Minibinder mutations against UPF0225 protein GHA_02128

The site on UPF0225 protein GHA_02128 posed a problem of mixed chemistry. Its strands and loops placed arginines, acidic residues and aromatic rings close together, so a 90-residue minibinder had to cover greasy surface while accommodating charges of both signs. All structures and binding effects here are computed estimates that experiments would have to confirm.

Target sequence: MPLSPHAACPCGRTTAQGLPVAYADCCARFVEHFDTAPAPDAEHLMRSRYSAFVTENAPYLLATWHPSQRPATLDFEAGAKWLGLQVKAFQATGAATAEVEFVARFRVGGRAVRLHERSRFVHEDGRWFYVDGDQF

Starting binder: GEEEEAVREVLSFFAFLLRFFPKNRRKFAQQLRIFKRRVAGEDEDDEDDEDDGPLTLDIFYKILHINGGFSLPELRRIRREFEEYKRRQQ

Backbone model:
């Protein structure tokens, strides 16, 4: 199901006043304009990938996965209900590499699951890509 | 009980994966540590009041698809191999 442009962005970004940022003004800038608007850094890419999981946007997820770790297909028949995202840290680790630490929560099969990951990203050919991460 | 049997099956599955799928050993070891913490009740989130029963192998297949980069056809094959492995151990 596509999101309304006016809906709160799934990634949970807020204004300085603590109000939700709309999807159109947040992750949609990258998810809906892949060819022309690459995410400007790993943190923006990570948030946009979370929003793409919420909206089951397999093309965006596959295209932003580094080829070395990219799955052949991504299928949403398993179904997950995403419950939220908290970005905990973001840092450059080299000239073309970065890490983002986050907690995401989702429900699958009636069970809540907490995903705490420090994800690695690389910048290649003008774009950031997700590589892999360590889970806690 | 039913929860203890589900936990044993998931632990047996991870032992199988670590033995027979060495290319993914790091990822499987990470998932096993997370599973063990969850079973021990060491998760800090009190927002899980909507949980429905035990952590089953079916749920872990879905988690591996979402988080682990495995396609559903790959996971169905792995599941079939695990069930075959279990039968041979009997």
């Amino acid at each position: 199901m596509p999101l309304s442009p006016h809906a709160a962005c799934p990634c949970g970004r807020t204004t300085a006043q603590g109000l939700p940022v709309a999807y159109a003004d947040c992750c949609a800038r990258f998810v809906e304009h892949f060819d022309t608007a690459p995410a400007p850094d790993a943190e923006h890419l990570m948030r946009s990938r979370y929003s793409a999981f919420v909206t089951e946007n397999a093309p965006y997820l596959l295209a932003t996965w580094h080829p070395s770790q990219r799955p052949a297909t991504l299928d949403f028949e398993a179904g997950a209900k995403w419950l939220g995202l908290q970005v905990k840290a973001f840092q450059a680790t080299g000239a073309a590499t970065a890490e983002v630490e986050f907690v995401a929560r989702f429900r699958v099969g009636g069970r809540a699951v907490r995903l705490h990951e420090r994800s690695r990203f690389v910048h290649e050919d003008g774009r950031w890509f997700y590589v892999d991460g360590d889970q806690f | 009980g039913e929860e203890e049997e589900a936990v044993r099956e998931v632990l047996s599955f991870f032992a199988f994966l670590l033995r027979f799928f060495p290319k993914n050993r790091r990822k499987f070891a990470q998932q096993l540590r997370i599973f063990k913490r969850r079973v021990a009740g060491e998760d800090e989130d009190d927002e899980d009041d909507e949980d429905d029963g035990p952590l089953t192998l079916d749920i872990f297949y879905k988690i591996l698809h979402i988080n682990g980069g495995f396609s559903l056809p790959e996971l169905r094959r792995i599941r079939r191999e695990f069930e075959e492995y279990k039968r041979r151990q009997q």

Each variant was built on the incumbent, the best design so far, and compared with it. Mutations always refer to the binder.

The first variant combined R38→Y, I66→L and N67→I. In helix 2, R38 had hydrogen-bonded to the backbone of target A112; in helix 4, I66 had touched target W82 and F106, and N67 target F106 and L115. With these mutations installed, the binder was predicted to be far inferior. No reliable complex emerged, and no single mutation could be blamed.

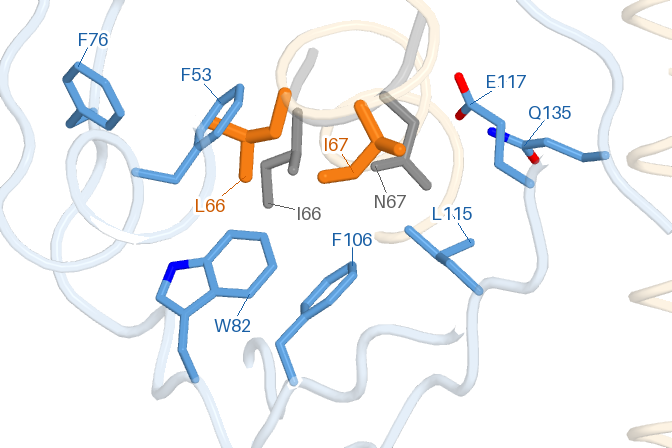
I66→L and N67→I near target W82, F106 and L115, with old side chains gray, new ones orange and target residues blue. These views use one predicted model apiece and draw its polar contacts as dashes; the description keeps to bonds found in a majority of the models.

D52→N altered a loop residue that lay against target G110 and shared a backbone hydrogen bond with it. The mutation was classed as affinity-enhancing in the prediction and entered the incumbent. N52 only grazed target G110 and R111, while binder H65 gained contacts with target F76 and E77. Removing a charge may have let the acidic loop, and with it the binder, settle differently.

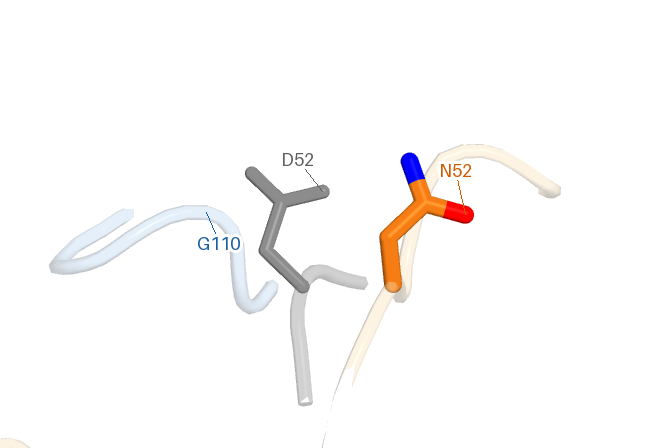
D52→N beside target G110.

Q30→T, in helix 2, replaced a hydrogen-bonding partner of the target Q135 backbone. The computed result was a large loss in affinity. T30 still touched Q135 but lacked the bond, probably because threonine was too short to reach.

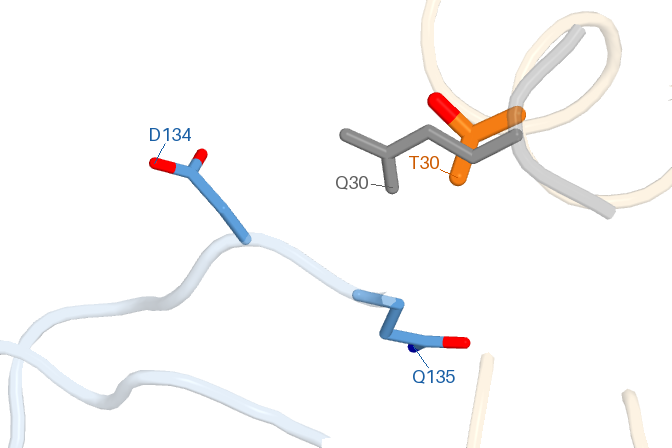
Q30→T with target D134 and Q135.

H65→R changed a helix 4 residue that rested on target D75, F76 and E77 and hydrogen-bonded to E77. Predicted recognition of the target was about the same, and H65 stayed. Arginine formed salt bridges with D75 and E77 and bonded to the F76 backbone, apparently just offsetting the lost ring contacts.

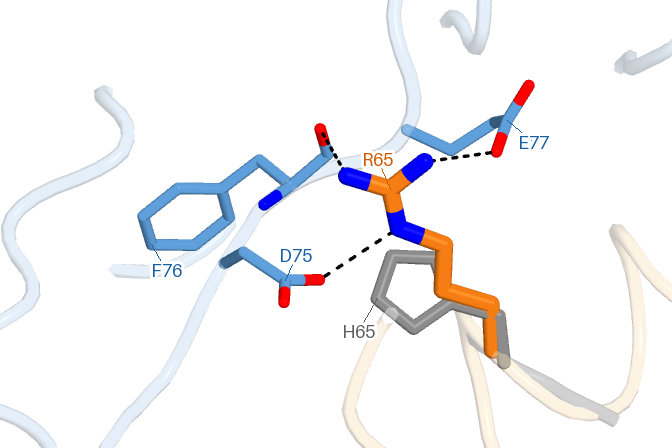
H65→R with target D75, F76 and E77.

I66→R put a charge where isoleucine had nestled among target E77, W82, F106 and V108. The modelled complex was much weaker. R66 touched F106 and bonded to the E77 backbone but left W82 and V108, and binder H65 lost contacts too. This largely hydrophobic patch probably suited a compact nonpolar side chain better.

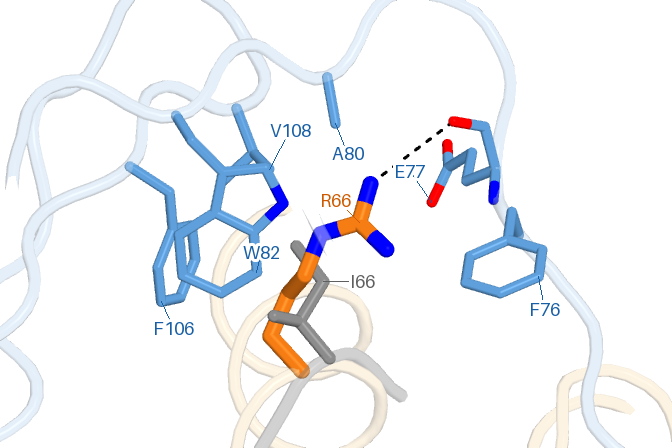
I66→R among target E77, W82, F106 and V108.

D45→F, in helix 3, replaced the salt-bridge partner of target R105. All told, the variant was predicted to bind much more weakly. F45 found no lasting contact, suggesting that the ring could not substitute for the charge pair.

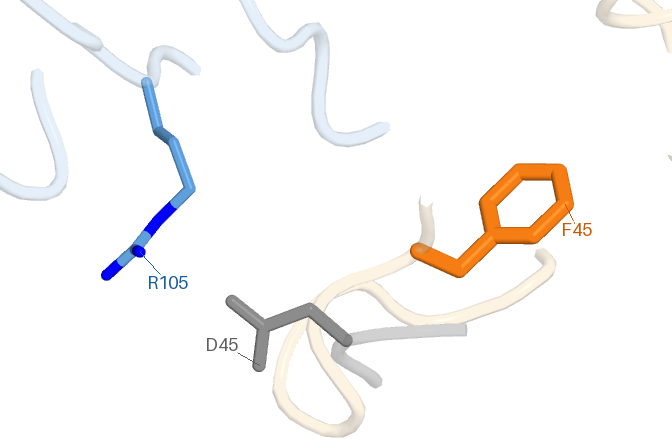
D45→F near target R105.

L55→M exchanged a loop residue lying against target R111. With methionine installed, the binder was predicted to be roughly equivalent, and L55 was kept. M55 also lay against R111, so either nonpolar chain seemed able to cover that arginine.

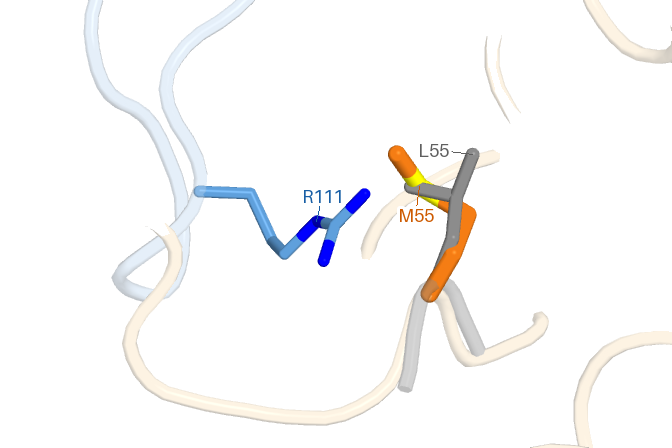
L55→M beside target R111.

R37→P changed a helix 2 residue that hydrogen-bonded to the backbone of target F136, near the like charge of target R114. The prediction classed it as strongly affinity-reducing. No dependable binding mode was found; proline could not donate that bond and probably disturbed the helix as well.

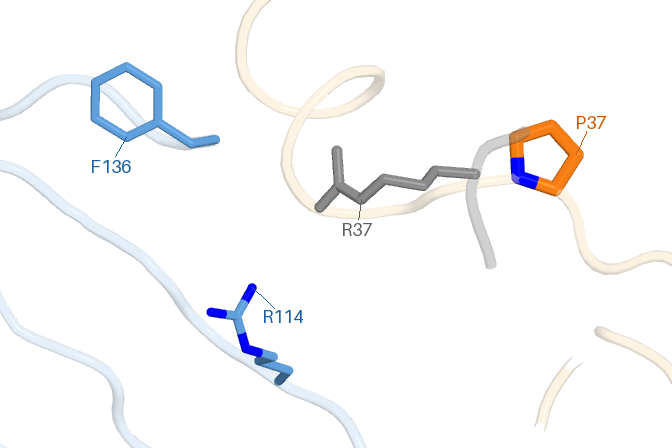
R37→P overlaid on the incumbent's pose, with target R114 and F136.

Q30→E, E50→Q and L72→I came together. Q30 had bonded to the target Q135 backbone, loop residue E50 had bonded through its backbone to target R107, and L72 in helix 5 had touched target D75. A large loss in affinity was computed. E30 kept its bond but sat against the like charge of target D134, Q50 lost steady contact, and I72 touched target D75 and E77. Charge repulsion and the lost loop contact were both plausible causes.

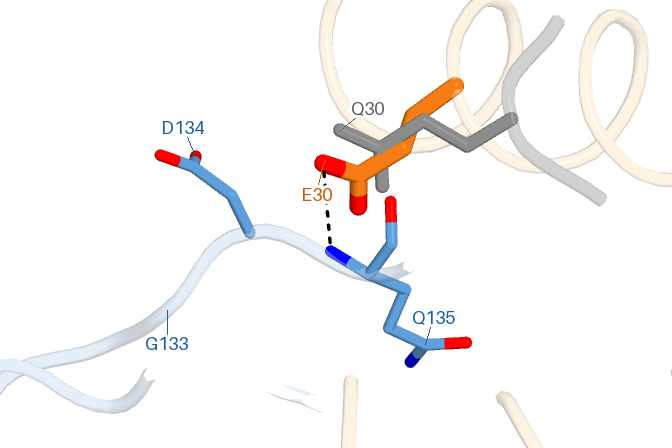
Q30→E with target G133, D134 and Q135.

Q30→E was then made alone, again changing the partner of the target Q135 backbone. Predicted recognition was far poorer. The bond again survived, with the carboxylate next to target D134. This mutation was therefore sufficient for a large loss, probably through repulsion between the acids.

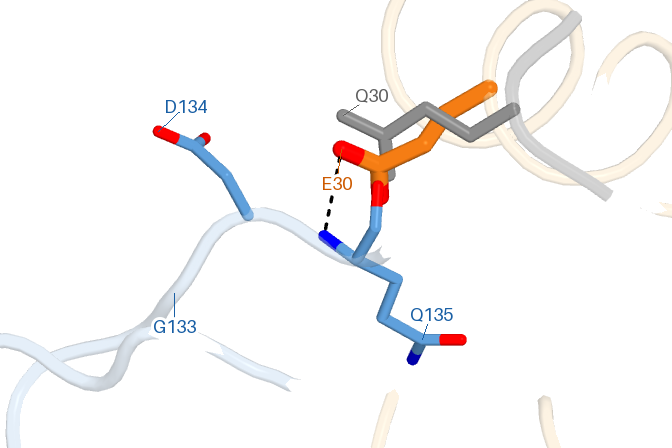
Q30→E alone, with target G133, D134 and Q135.

Q30→L offered a nonpolar side chain in place of the amide that bonded to target Q135. When it was introduced, the complex was expected to be much weaker. No credible pose was obtained. Together with threonine and glutamate, leucine suggested that this position needed reach, hydrogen bonding and neutrality at once.

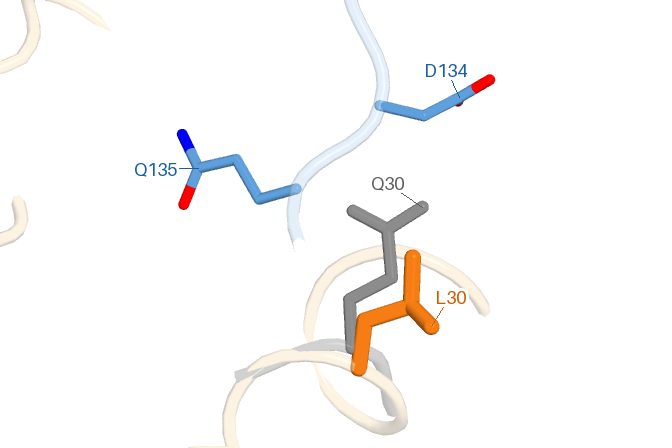
Q30→L overlaid on the incumbent's pose, with target D134 and Q135.

Q30→M was combined with R33→H and I59→A. Besides the Q30 bond, this involved a glancing contact of R33 in helix 2 with target Q135, and contacts of I59 in helix 4 with target G109 and R111. Overall, the variant was predicted to bind far more weakly. It had no trustworthy pose. Losing the amide fitted the earlier pattern, but the mutations could not be separated.

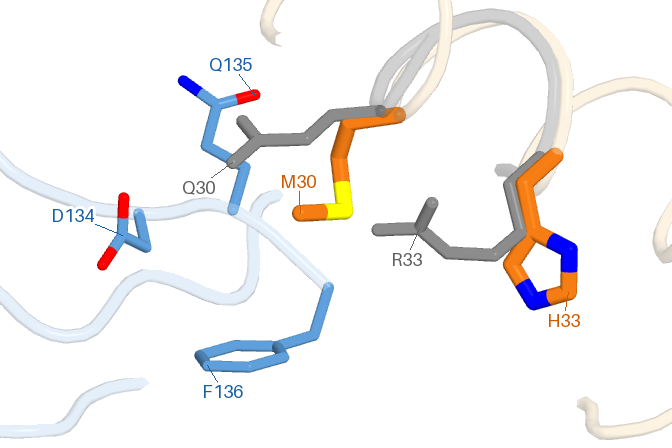
Q30→M and R33→H overlaid on the incumbent's pose, with target D134, Q135 and F136.

I34→D altered a helix 2 side chain that rested against target Q135 and F136. With aspartate installed, the binder was predicted to be far inferior. The complex could not be modelled reliably, probably because a short, charged group was poor cover for the phenylalanine.

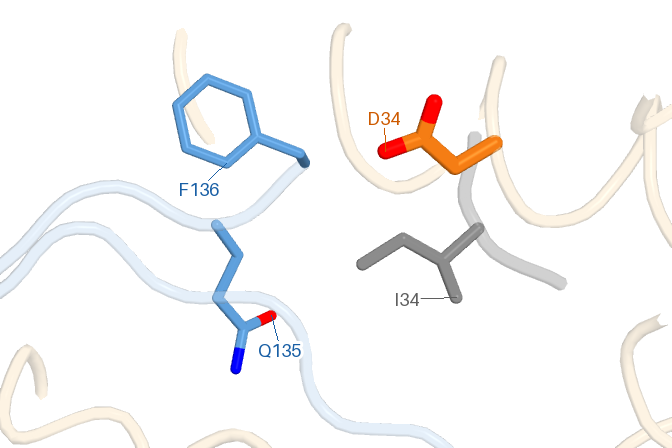
I34→D with target Q135 and F136.

G69→M added a side chain at a loop position with no lasting target contact. It was classed as affinity-enhancing by prediction, and the variant became the incumbent. M69 made no steady contact either, but the binder shifted: its K27 bonded to the target G133 backbone and its Q30 met target D134, while its K62 lost a salt bridge to target E77. The benefit seemed indirect, perhaps from restricting a flexible loop.

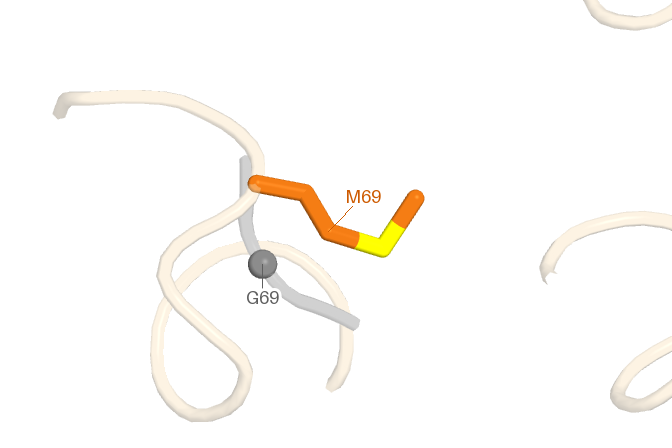
G69→M, with no target residue close enough to be drawn.

H65→R was tried in this background, where histidine touched target L74 and bonded to the target D75 backbone. The computed result was a loss in affinity, so H65 remained. R65 paired with target E77 but gave up both histidine contacts, and binder R76 lost its own bridge to E77. As before, new charge pairing seemed only to replace existing interactions, this time incompletely.

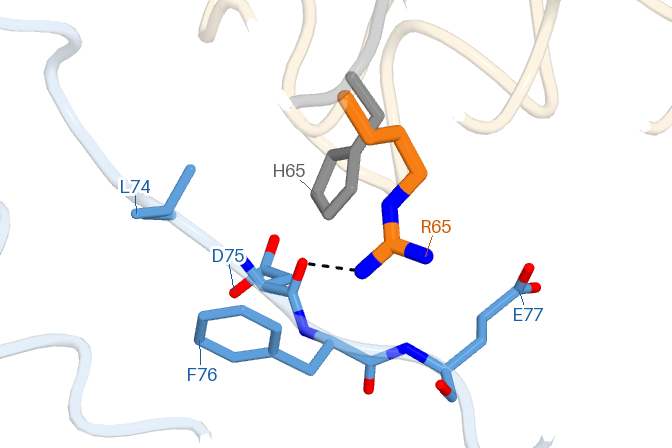
H65→R with target L74, D75, F76 and E77.

D49→S, N67→R and G68→M were introduced together. Loop residue D49 had lacked steady contact, N67 had hydrogen-bonded to target Q135, and loop residue G68 had brushed target W65 and P71. Predicted recognition was better, and all three were carried forward. The pose moved again: S49 touched target R111 and bonded to the target A112 backbone, R67 bonded to the target R114 backbone and through its own backbone to Q135, and M68 lay against target W65 and L74. Added hydrogen bonds and nonpolar burial could both have helped, but no mutation was tested alone.

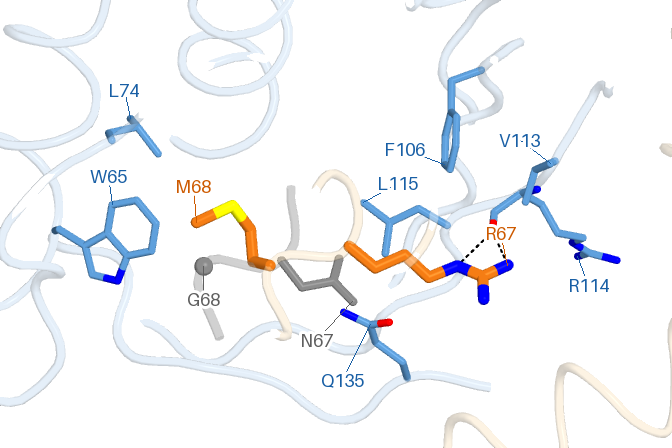
N67→R and G68→M with target W65, L74, R114 and Q135, the preceding binder overlaid on the variant's pose.

I63→R changed a helix 4 residue seated on target F106 and V113. The modelled complex was much weaker. R63 kept only V113, and binder R38, D48 and S49 lost hydrogen bonds to the target. A long cation probably fitted poorly on this nonpolar spot in an arginine-rich hairpin.

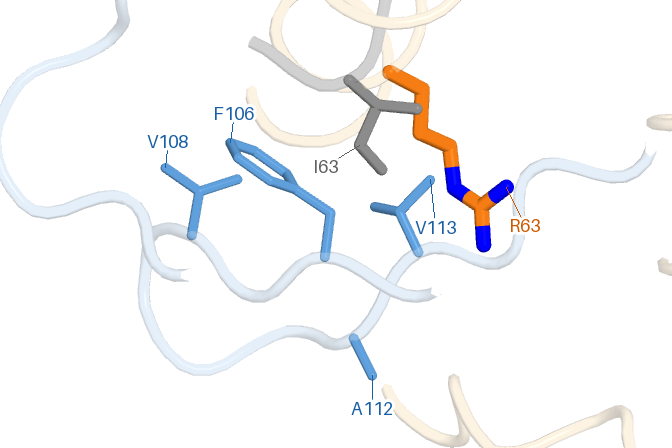
I63→R with target F106, V108, A112 and V113.

The best design carried D49→S, D52→N, N67→R, G68→M and G69→M. It was predicted to bind far better than the start, with a confidently modelled interface.

Final binder: GEEEEAVREVLSFFAFLLRFFPKNRRKFAQQLRIFKRRVAGEDEDDEDSEDNGPLTLDIFYKILHIRMMFSLPELRRIRREFEEYKRRQQ

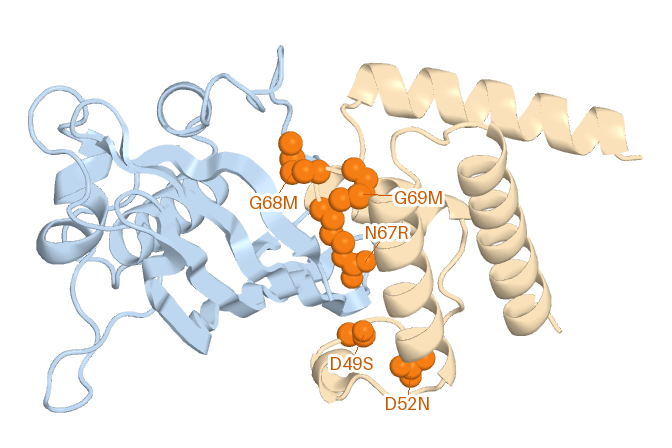
The whole final complex, with the target pale blue, the binder pale orange and side chains that differ from the start as orange spheres.

The predictions favored a binder that matched each part of the site separately. Helix 2 needed the neutral amide of Q30 at target D134 and Q135, nonpolar I34 against target F136, and R37 bonding to that residue's backbone. In helix 4, compact hydrophobic I63 and I66 covered target F106, V113, W82 and V108, and H65 served at least as well as arginine beside target D75 and E77. Acidic D45 was favored opposite target R105, with binder D48, E50 and D51 adding salt bridges to the target's arginines. S49, R67 and M68 were supported only as a set, while N52 and M69 appeared to help indirectly. The predictions argued against threonine, glutamate or leucine at binder position 30, charge at 34, 63 or 66, proline at 37, and an aromatic ring in place of the acid at 45.